# Side-chain swaps in a minibinder against a Burkholderiales ATPase

The target is an ATPase with chaperone activity from Burkholderiales, possibly just one domain of it.

Target sequence: MYDHNQTLVPDSFLALYTRNSRPTLERRELEARYEACEDLALHVAELCRNRQQGVDDAPEALHHCYDGLIAPPLSTPRPEAVWVVRRVAELLEWPVPGWVDSAGE

Starting binder: MNFKEEFKEIYEELKELNPEAKEIAEEIYEDAIEKLEEIEEKAKSPEEYEESAFRLLRNFQELQAFIIYNYN

In silico complex, binder last:
């Protein structure tokens, strides 16, 4: 019997759960968190497109996204929320706003 | 568990938030059903189906919470 459950987790997401070169999260759980975050990013990006938001809206739109991710009940851990925001910007081909780096600290 | 019914319930709740949310609710419902059908096609056992479908449901419940925040 073989296991073909291969989820390609980008290095940027893997880094969120790596400490001293060791994973801090079990692989199945890591993959589940990555899939959830990528799915959130895809849908948020589509929301922005449906609202006809462009690059000039990026700082406010992405900050609103971040606020929604960290707010209860979702309460996304801040490193994941920052990752999602960066992923949304990437999907929309927007520059990452400067505040994003500060939010991750 | 009847996963199609769970996704329909998410859809029904989201579509009533406001007119913009209805269109988004339709998109996420279609996406959820498409992904569930893919899971049904690829799952090698009832246990694998349940695990994958439950994970999909979890992901869409997170999305539901985010959308409610965005449209409330």
């Amino acid at each position: 019997m073989y296991d073909h459950n291969q989820t390609l987790v980008p290095d940027s997401f893997l880094a969120l759960y790596t400490r001293n070169s060791r994973p801090t999260l079990e692989r199945r759980e890591l993959e589940a968190r990555y899939e959830a975050c990528e799915d959130l990013a895809l849908h948020v990006a589509e929301l922005c497109r449906n609202r006809q938001q462009g690059v000039d809206d990026a700082p406010e739109a992405l900050h609103h996204c971040y606020d929604g991710l960290i707010a209860p009940p979702l309460s996304t851990p801040r490193p994941e929320a920052v990752w999602v925001v960066r992923r949304v910007a990437e999907l929309l081909e927007w520059p990452v706003p400067g505040w994003v780096d500060s939010a991750g600290e | 568990m009847n996963f199609k019914e769970e996704f329909k319930e998410i859809y029904e709740e989201l579509k009533e938030l406001n007119p913009e949310a209805k269109e988004i609710a339709e998109e996420i419902y279609e996406d959820a059903i498409e992904k569930l059908e893919e899971i049904e096609e690829k799952a090698k056992s009832p246990e694998e189906y349940e695990e994958s479908a439950f994970r999909l449901l979890r992901n869409f419940q997170e999305l539901q919470a985010f959308i409610i925040y965005n449209y409330n």

None of these binders was made or tested, so all structures and binding effects are computed predictions.

## Design 1: F66G+Y69E

On the binder's third helix, F66 packed against target V44, C65, G68 and L69, while Y69 lay over target H64, D67, G68 and A71. The likely effect of F66G+Y69E was much weaker predicted binding, so the starting binder remained the running best.

No reliable bound structure emerged. Glycine probably left a hydrophobic hollow unfilled, and glutamate would have brought negative charge near target D67, though either could have done the damage.

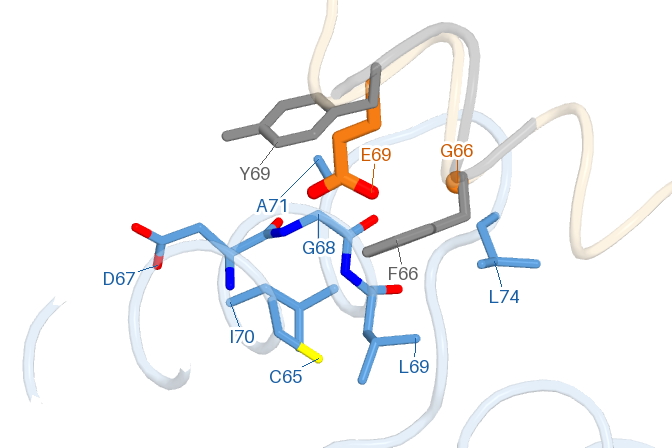
F66G+Y69E overlaid on the earlier pose near target C65, D67, G68, L69 and A71, with old side chains gray, new ones orange and target residues blue. Here and below, any dashes link polar atoms that lie close in one sampled model; a bond that most other predictions lack is treated as absent in the text.

## Design 2: E20H+E62S

Binder E20, on helix 2, formed a salt bridge with target R51. E62, on helix 3, paired with target R33 and rested against target L74. Against the running best, E20H+E62S lost on predicted affinity.

Its placement was uncertain. Both swaps removed an acid facing an arginine, so lost charge pairing was a plausible cause.

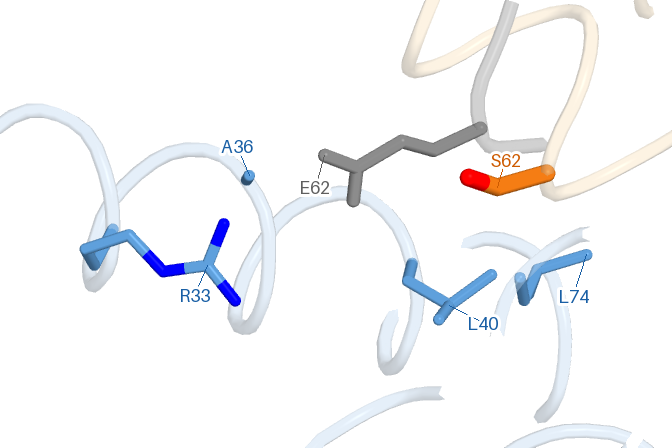
E62S with target R33, A36, L40 and L74.

## Design 3: E20L+L63K

This design changed binder E20, the partner of target R51, along with L63, which sat against target L40 and H43. Following E20L+L63K, the binder was predicted to bind more weakly.

There was no dependable pose to inspect. Burying a lysine beside target L40 would probably be costly, but the swap at 20 may also have contributed.

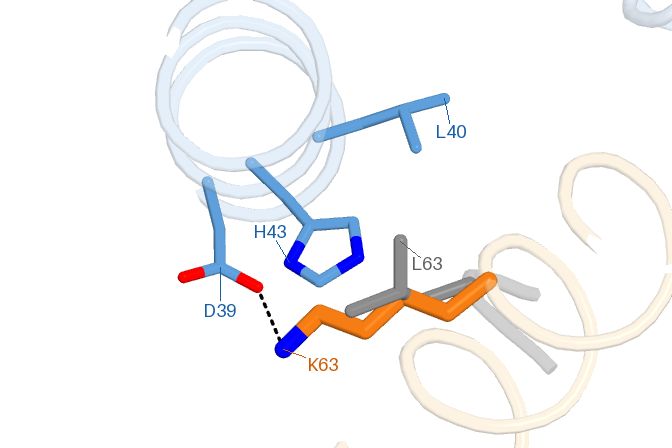
L63K with target D39, L40 and H43.

## Design 4: E20Q+R55K

Binder E20 paired with target R51, and R55, on helix 3, touched target A32 and bridged to target E35. The E20Q+R55K swaps reduced predicted affinity.

The binding mode was again unresolved. Glutamine dropped a charge, while lysine kept one but changed its reach and shape. Neither could be singled out.

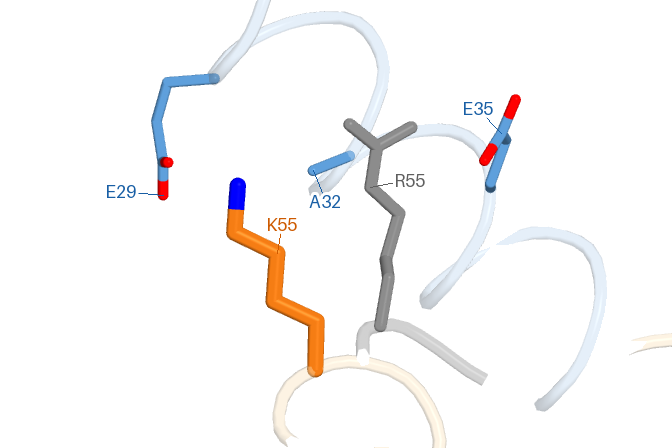
R55K with target E29, A32 and E35.

## Design 5: N59S+F60M

In the middle of helix 3, binder N59 packed on target A36, and F60 only grazed target D39 and H43. With N59S+F60M, the likely effect was binding neither stronger nor weaker in the prediction, and the swaps were not kept.

S59 just brushed target A36, and M60 had no consistent partner. Binder F66 picked up target L40 and N70 gained a backbone hydrogen bond to target R51, while Y69 left target A71. These small gains and losses may have cancelled.

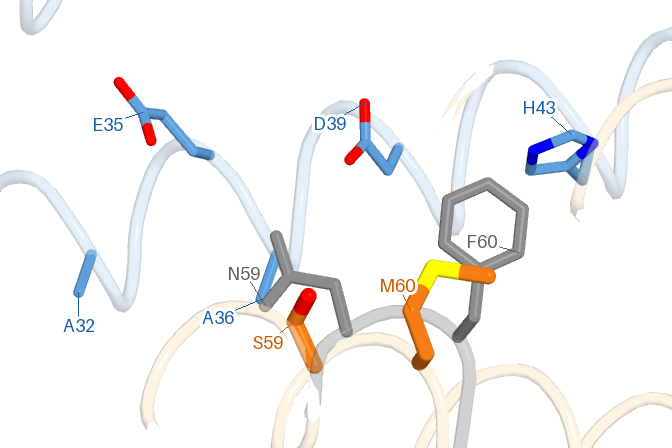
N59S+F60M with target A32, E35, A36, D39 and H43.

## Design 6: Y69D+Y71R

Near the binder's C terminus, Y69 covered target H64, D67, G68 and A71, and Y71 leaned on target L47 and R51. Y69D+Y71R fell behind the running best on predicted affinity.

The complex could not be modelled with confidence. Each swap traded a ring for a charge matching a nearby target residue, D67 or R51, so repulsion may have compounded lost packing.

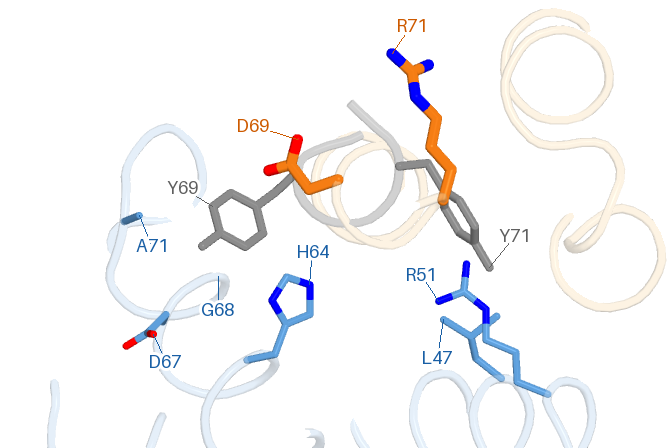
Y69D+Y71R with target L47, R51, H64, D67, G68 and A71.

## Design 7: E62Y+F66H

Binder E62 contacted target R33 and L74, and F66 sat among target V44, C65, G68 and L69. After E62Y+F66H, the binder was expected to hold the target more weakly.

No trustworthy pose came out. Histidine kept a ring at 66, but a polar one probably suited that greasy spot poorly, and tyrosine could not supply the charge at 62.

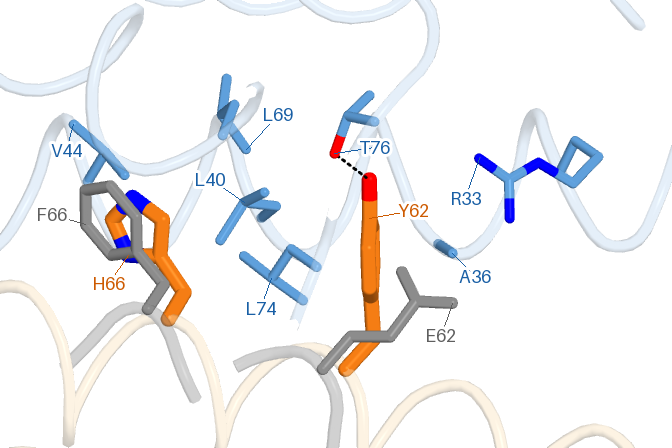
E62Y+F66H with target R33, L40, V44, L69 and L74.

## Design 8: S52K+L63I

Binder S52, early in helix 3, had no lasting target contact, while L63 packed on target L40 and H43. The S52K+L63I swaps greatly enhanced predicted affinity, and this design became the running best.

I63 retained those partners and added target D39, whereas K52 found none. On helix 2, binder E23, I24 and D31 gained packing against target N50, E46 and H43, respectively. The branched isoleucine may have seated both helices better, although an indirect benefit from K52 remained possible. Binder E20 lost its salt bridge to target R51, so that pair looked dispensable here.

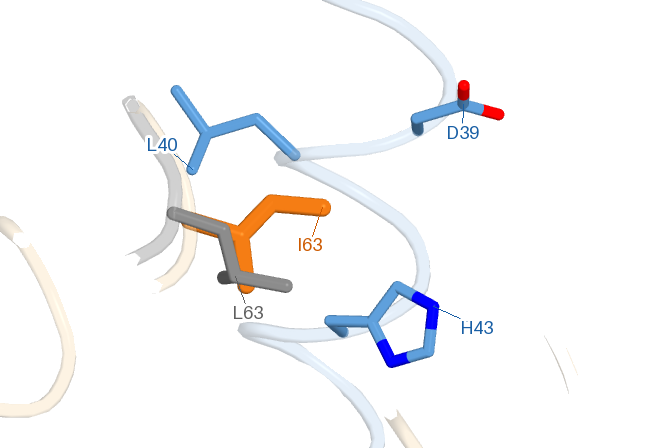
L63I with target D39, L40 and H43.

## Design 9: E62A+Y71W

In the new running best, binder E62 still met target R33 and L74, but Y71 only skimmed target L47 and R51. The predicted effect of E62A+Y71W was far weaker binding.

The binder shifted, putting A62 against target L40 and W71 against target R51. Binder R55 paired with target E29 but also approached the positively charged target R33, and helix 2 lost contacts with target N50 and H43. The missing acid or the larger ring may have unseated it.

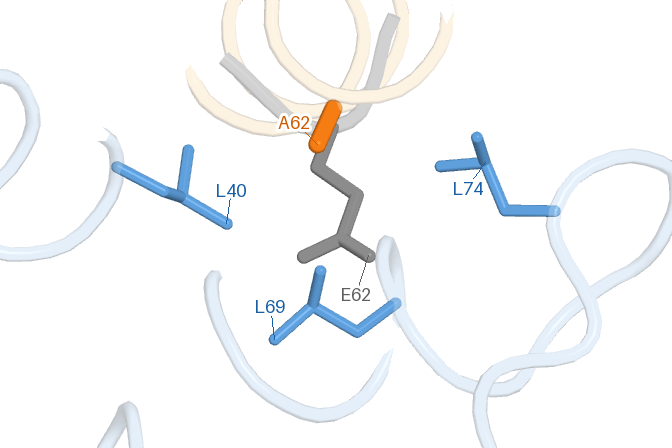
E62A with target L40, L69 and L74, the old binder superimposed on the new pose.

## Design 10: E27R+Y71D

Binder E27, on helix 2, hydrogen-bonded to target N50 despite lying near the similarly charged target E46. Y71 lightly touched target L47 and R51. Compared with the running best, E27R+Y71D lost on computed affinity.

D71 formed a salt bridge with target R51, but R27 made none with target E46 and merely grazed target H43. Binder E62 lost both its partners, and E23 left target N50. These losses apparently outweighed the new charge pair.

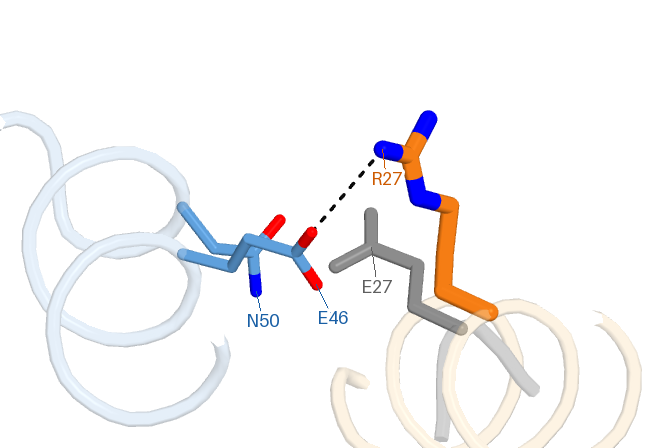
E27R with target E46 and N50.

## Design 11: I24L+R55L

Binder I24 packed on target E46 and L47, while R55 touched target A32 and paired with target E35. Following I24L+R55L, the binder was modelled as binding more weakly.

L24 kept the same partners, but L55 made no stable contact. Binder E23 and E27 both lost their hold on target N50. Leucine may have suited the polar surroundings of 55 poorly, or its different branching at 24 may have nudged helix 2.

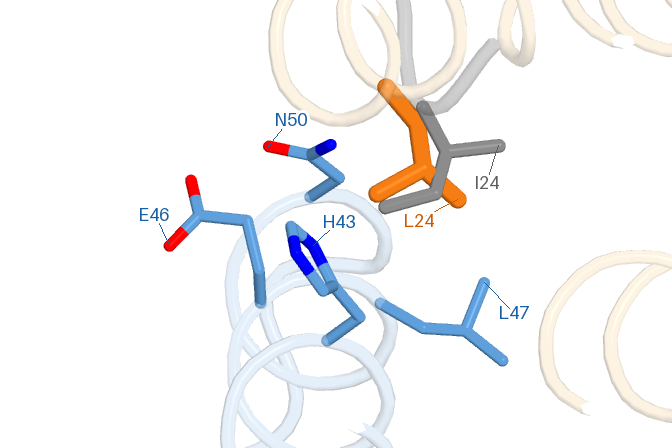
I24L with target H43, E46, L47 and N50.

## Design 12: E62D+N70P

Binder E62 bridged to target R33 and touched target L74. N70 packed on target L47 and hydrogen-bonded to target R51 and H64. The E62D+N70P swaps sharply reduced predicted affinity.

No convincing pose was found. Aspartate may have been too short at 62, while proline removed the side-chain amide at 70 and could have distorted the helix end.

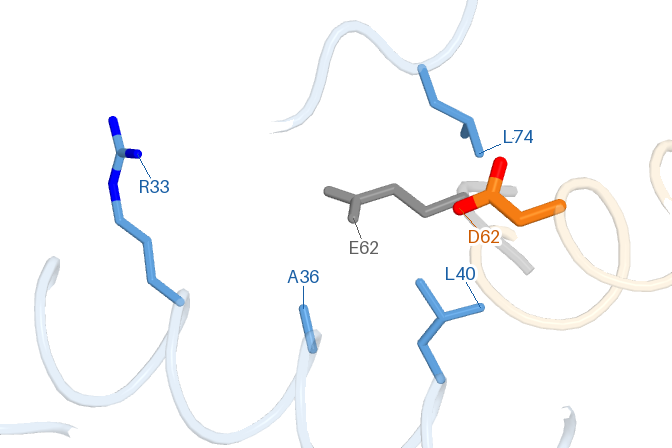
E62D with target R33, A36, L40 and L74.

## Design 13: E23N+K35Y

On helix 2, binder E23 rested against target N50, and K35 formed a salt bridge with target D39. The expected effect of E23N+K35Y was much weaker binding.

N23 hardly reached target N50. Y35 packed on target Y2, which also met binder L56 and N59, while binder D31 lost its packing on target H43. Contacts with the target's N terminus seemed a poor substitute for those along its helix.

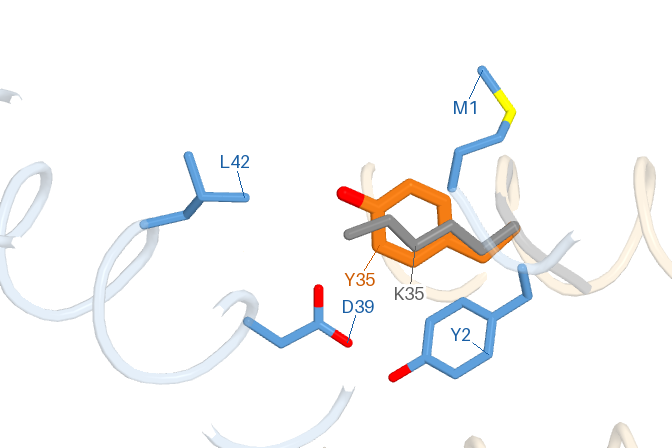
K35Y with target M1, Y2, D39 and L42.

## Design 14: I28N+E62D

Binder I28, on helix 2, packed against target H43, and E62 reached target R33 and L74. Against the running best, I28N+E62D lost heavily on predicted affinity.

The pose was unreliable. This second large drop with E62D suggested that charge alone was insufficient at 62, although making 28 polar could also have been costly.

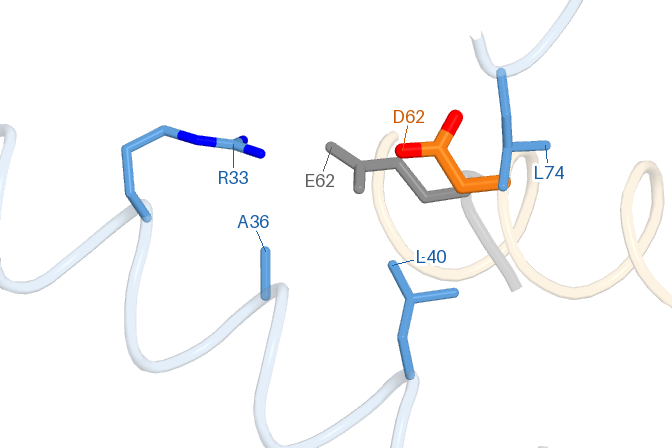
E62D with target R33, A36, L40 and L74.

## Design 15: K44L+R55Q

Binder K44 sat in a loop with no regular target contact, and R55 touched target A32 and bridged to target E35. Following K44L+R55Q, the binder was predicted to bind more strongly, and it became the running best.

L44 stayed off the interface. Q55 kept the packing on target A32 but gave up the salt bridge, so the contacts did not explain the gain. A neutral, polar side chain may have been more comfortable near target R28 and R33, or L44 may have helped the binder's own structure.

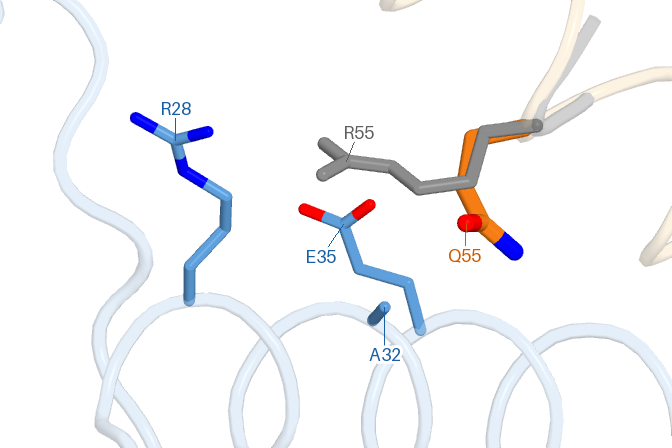
R55Q with target R28, A32 and E35.

## Design 16: L17K+E38V

Neither binder L17, on helix 1, nor E38, on helix 2, touched the target consistently. The L17K+E38V swaps greatly reduced computed affinity.

The new residues made no steady contacts either, yet binder E23 lost packing on target N50, and I24 and E27 lost it on target E46. The effect was presumably indirect: lysine may have disturbed the binder's internal packing, and valine is a weaker helix former than glutamate.

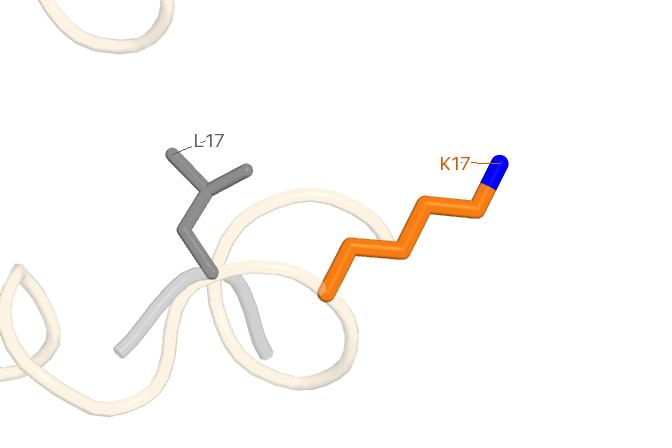
L17K, the old binder superimposed on the new pose, with no target residue close enough to draw.

## Design 17: E62T+N70F

Binder E62 contacted target R33 and L74, while N70 lay on target L47 and hydrogen-bonded to target R51 and H64. The likely effect of E62T+N70F was far weaker modelled binding.

The pose moved. T62 settled against target L40, G68 and L69, and F70 against target L47, C48, R51 and Q53, with a backbone hydrogen bond to R51. Helix 2 lost packing on target E46 and N50. The new contacts apparently could not compensate for those losses and the missing salt bridge.

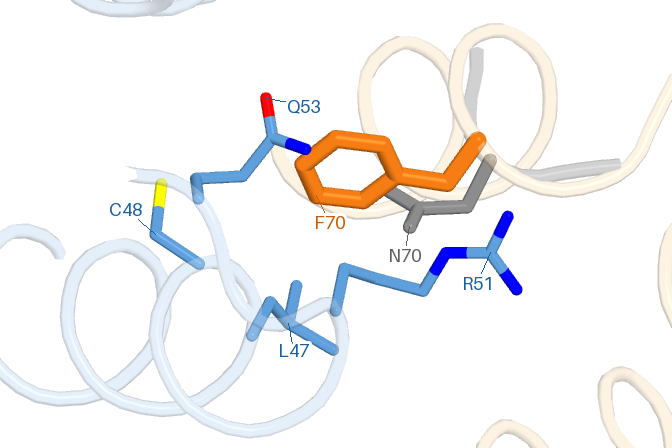
N70F with target L47, C48, R51 and Q53, the old binder superimposed on the new pose.

## Design 18: I24D+N70F

Binder I24 packed on target E46 and L47, and N70 contacted target L47, R51 and H64. Against the running best, I24D+N70F roughly tied on predicted affinity and was not carried forward.

D24 still touched target L47 and hydrogen-bonded to target N50. F70 packed on target L47 and R51, while binder Y69 took over hydrogen bonding to target H64. Since F70 was tolerated here, E62T became the likelier cause of the previous drop.

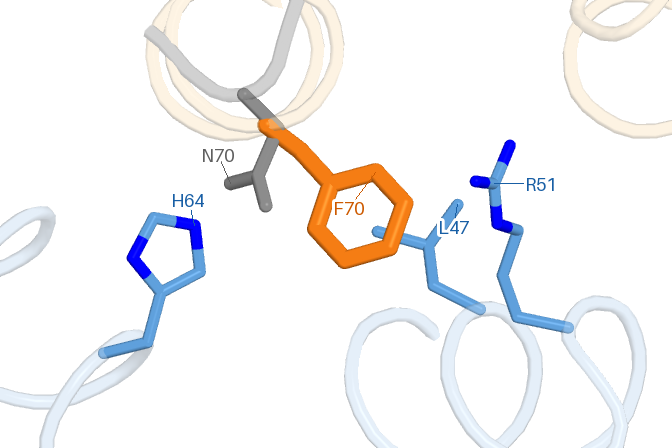
N70F with target L47, R51 and H64.

## Design 19: E34S+E62T

Binder E34, on helix 2, had no persistent target partner, whereas E62 met target R33 and L74. Following E34S+E62T, the binder was expected to bind much more weakly.

S34 remained out of contact. T62 kept target L74 but lost the salt bridge to target R33, and binder Y69 slipped off target D67 and A71. That pointed to the glutamate at 62, though serine could also have weakened helix 2.

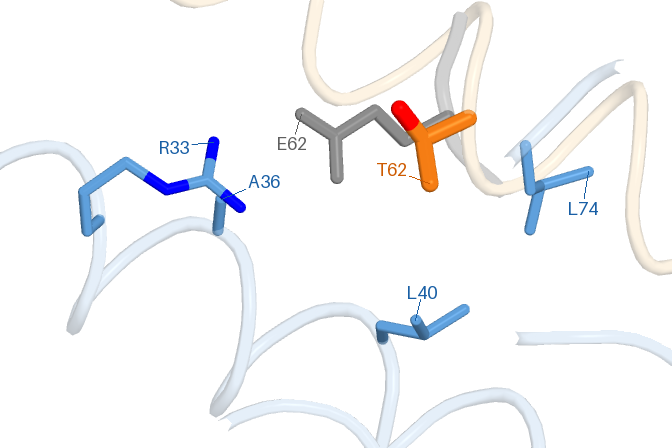
E62T with target R33, A36, L40 and L74.

## The best design and what this target wants

Design 15 was the best overall, carrying K44L+S52K+R55Q+L63I. It had a confidently modelled interface and far better predicted binding than the starting binder.

Final binder: MNFKEEFKEIYEELKELNPEAKEIAEEIYEDAIEKLEEIEEKALSPEEYEEKAFQLLRNFQEIQAFIIYNYN

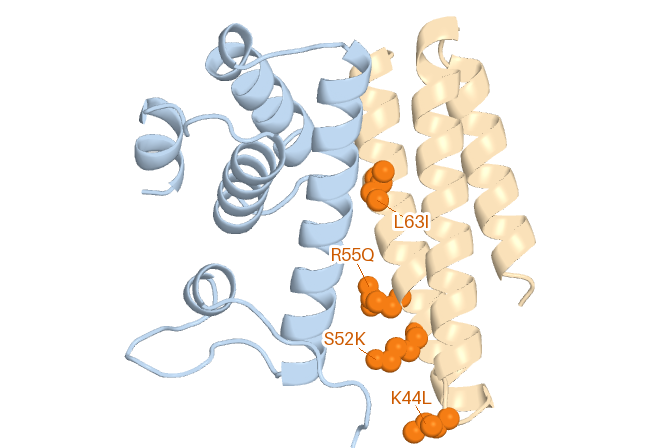
The final complex, with the target pale blue, the binder pale orange and side chains that differ from the start as orange spheres.

The predictions favored a hydrophobic center on binder helix 3: isoleucine at 63 against target D39, L40 and H43, phenylalanine at 66 among target V44, C65, G68 and L69, and tyrosine at 69 over target H64, D67, G68 and A71. The most consistent preference was glutamate at 62, long enough to pair with target R33 while touching target L74. Every design replacing it did worse, even with aspartate, although swaps always came in pairs and none was isolated.

On helix 2, the favored arrangement kept binder E23 and E27 at target N50, I28 and D31 at target H43, and K35 paired with target D39. Neutral glutamine suited 55. There appeared to be more freedom at binder 59 and 60, and at 24 and 70, where aspartate and phenylalanine were tolerated together.

The predictions argued against charge at binder 63, 69 or 71, glycine or histidine at 66, and proline at 70. They also gave no reason to assume that an extra salt bridge would help, or that residues outside the interface were safe to change.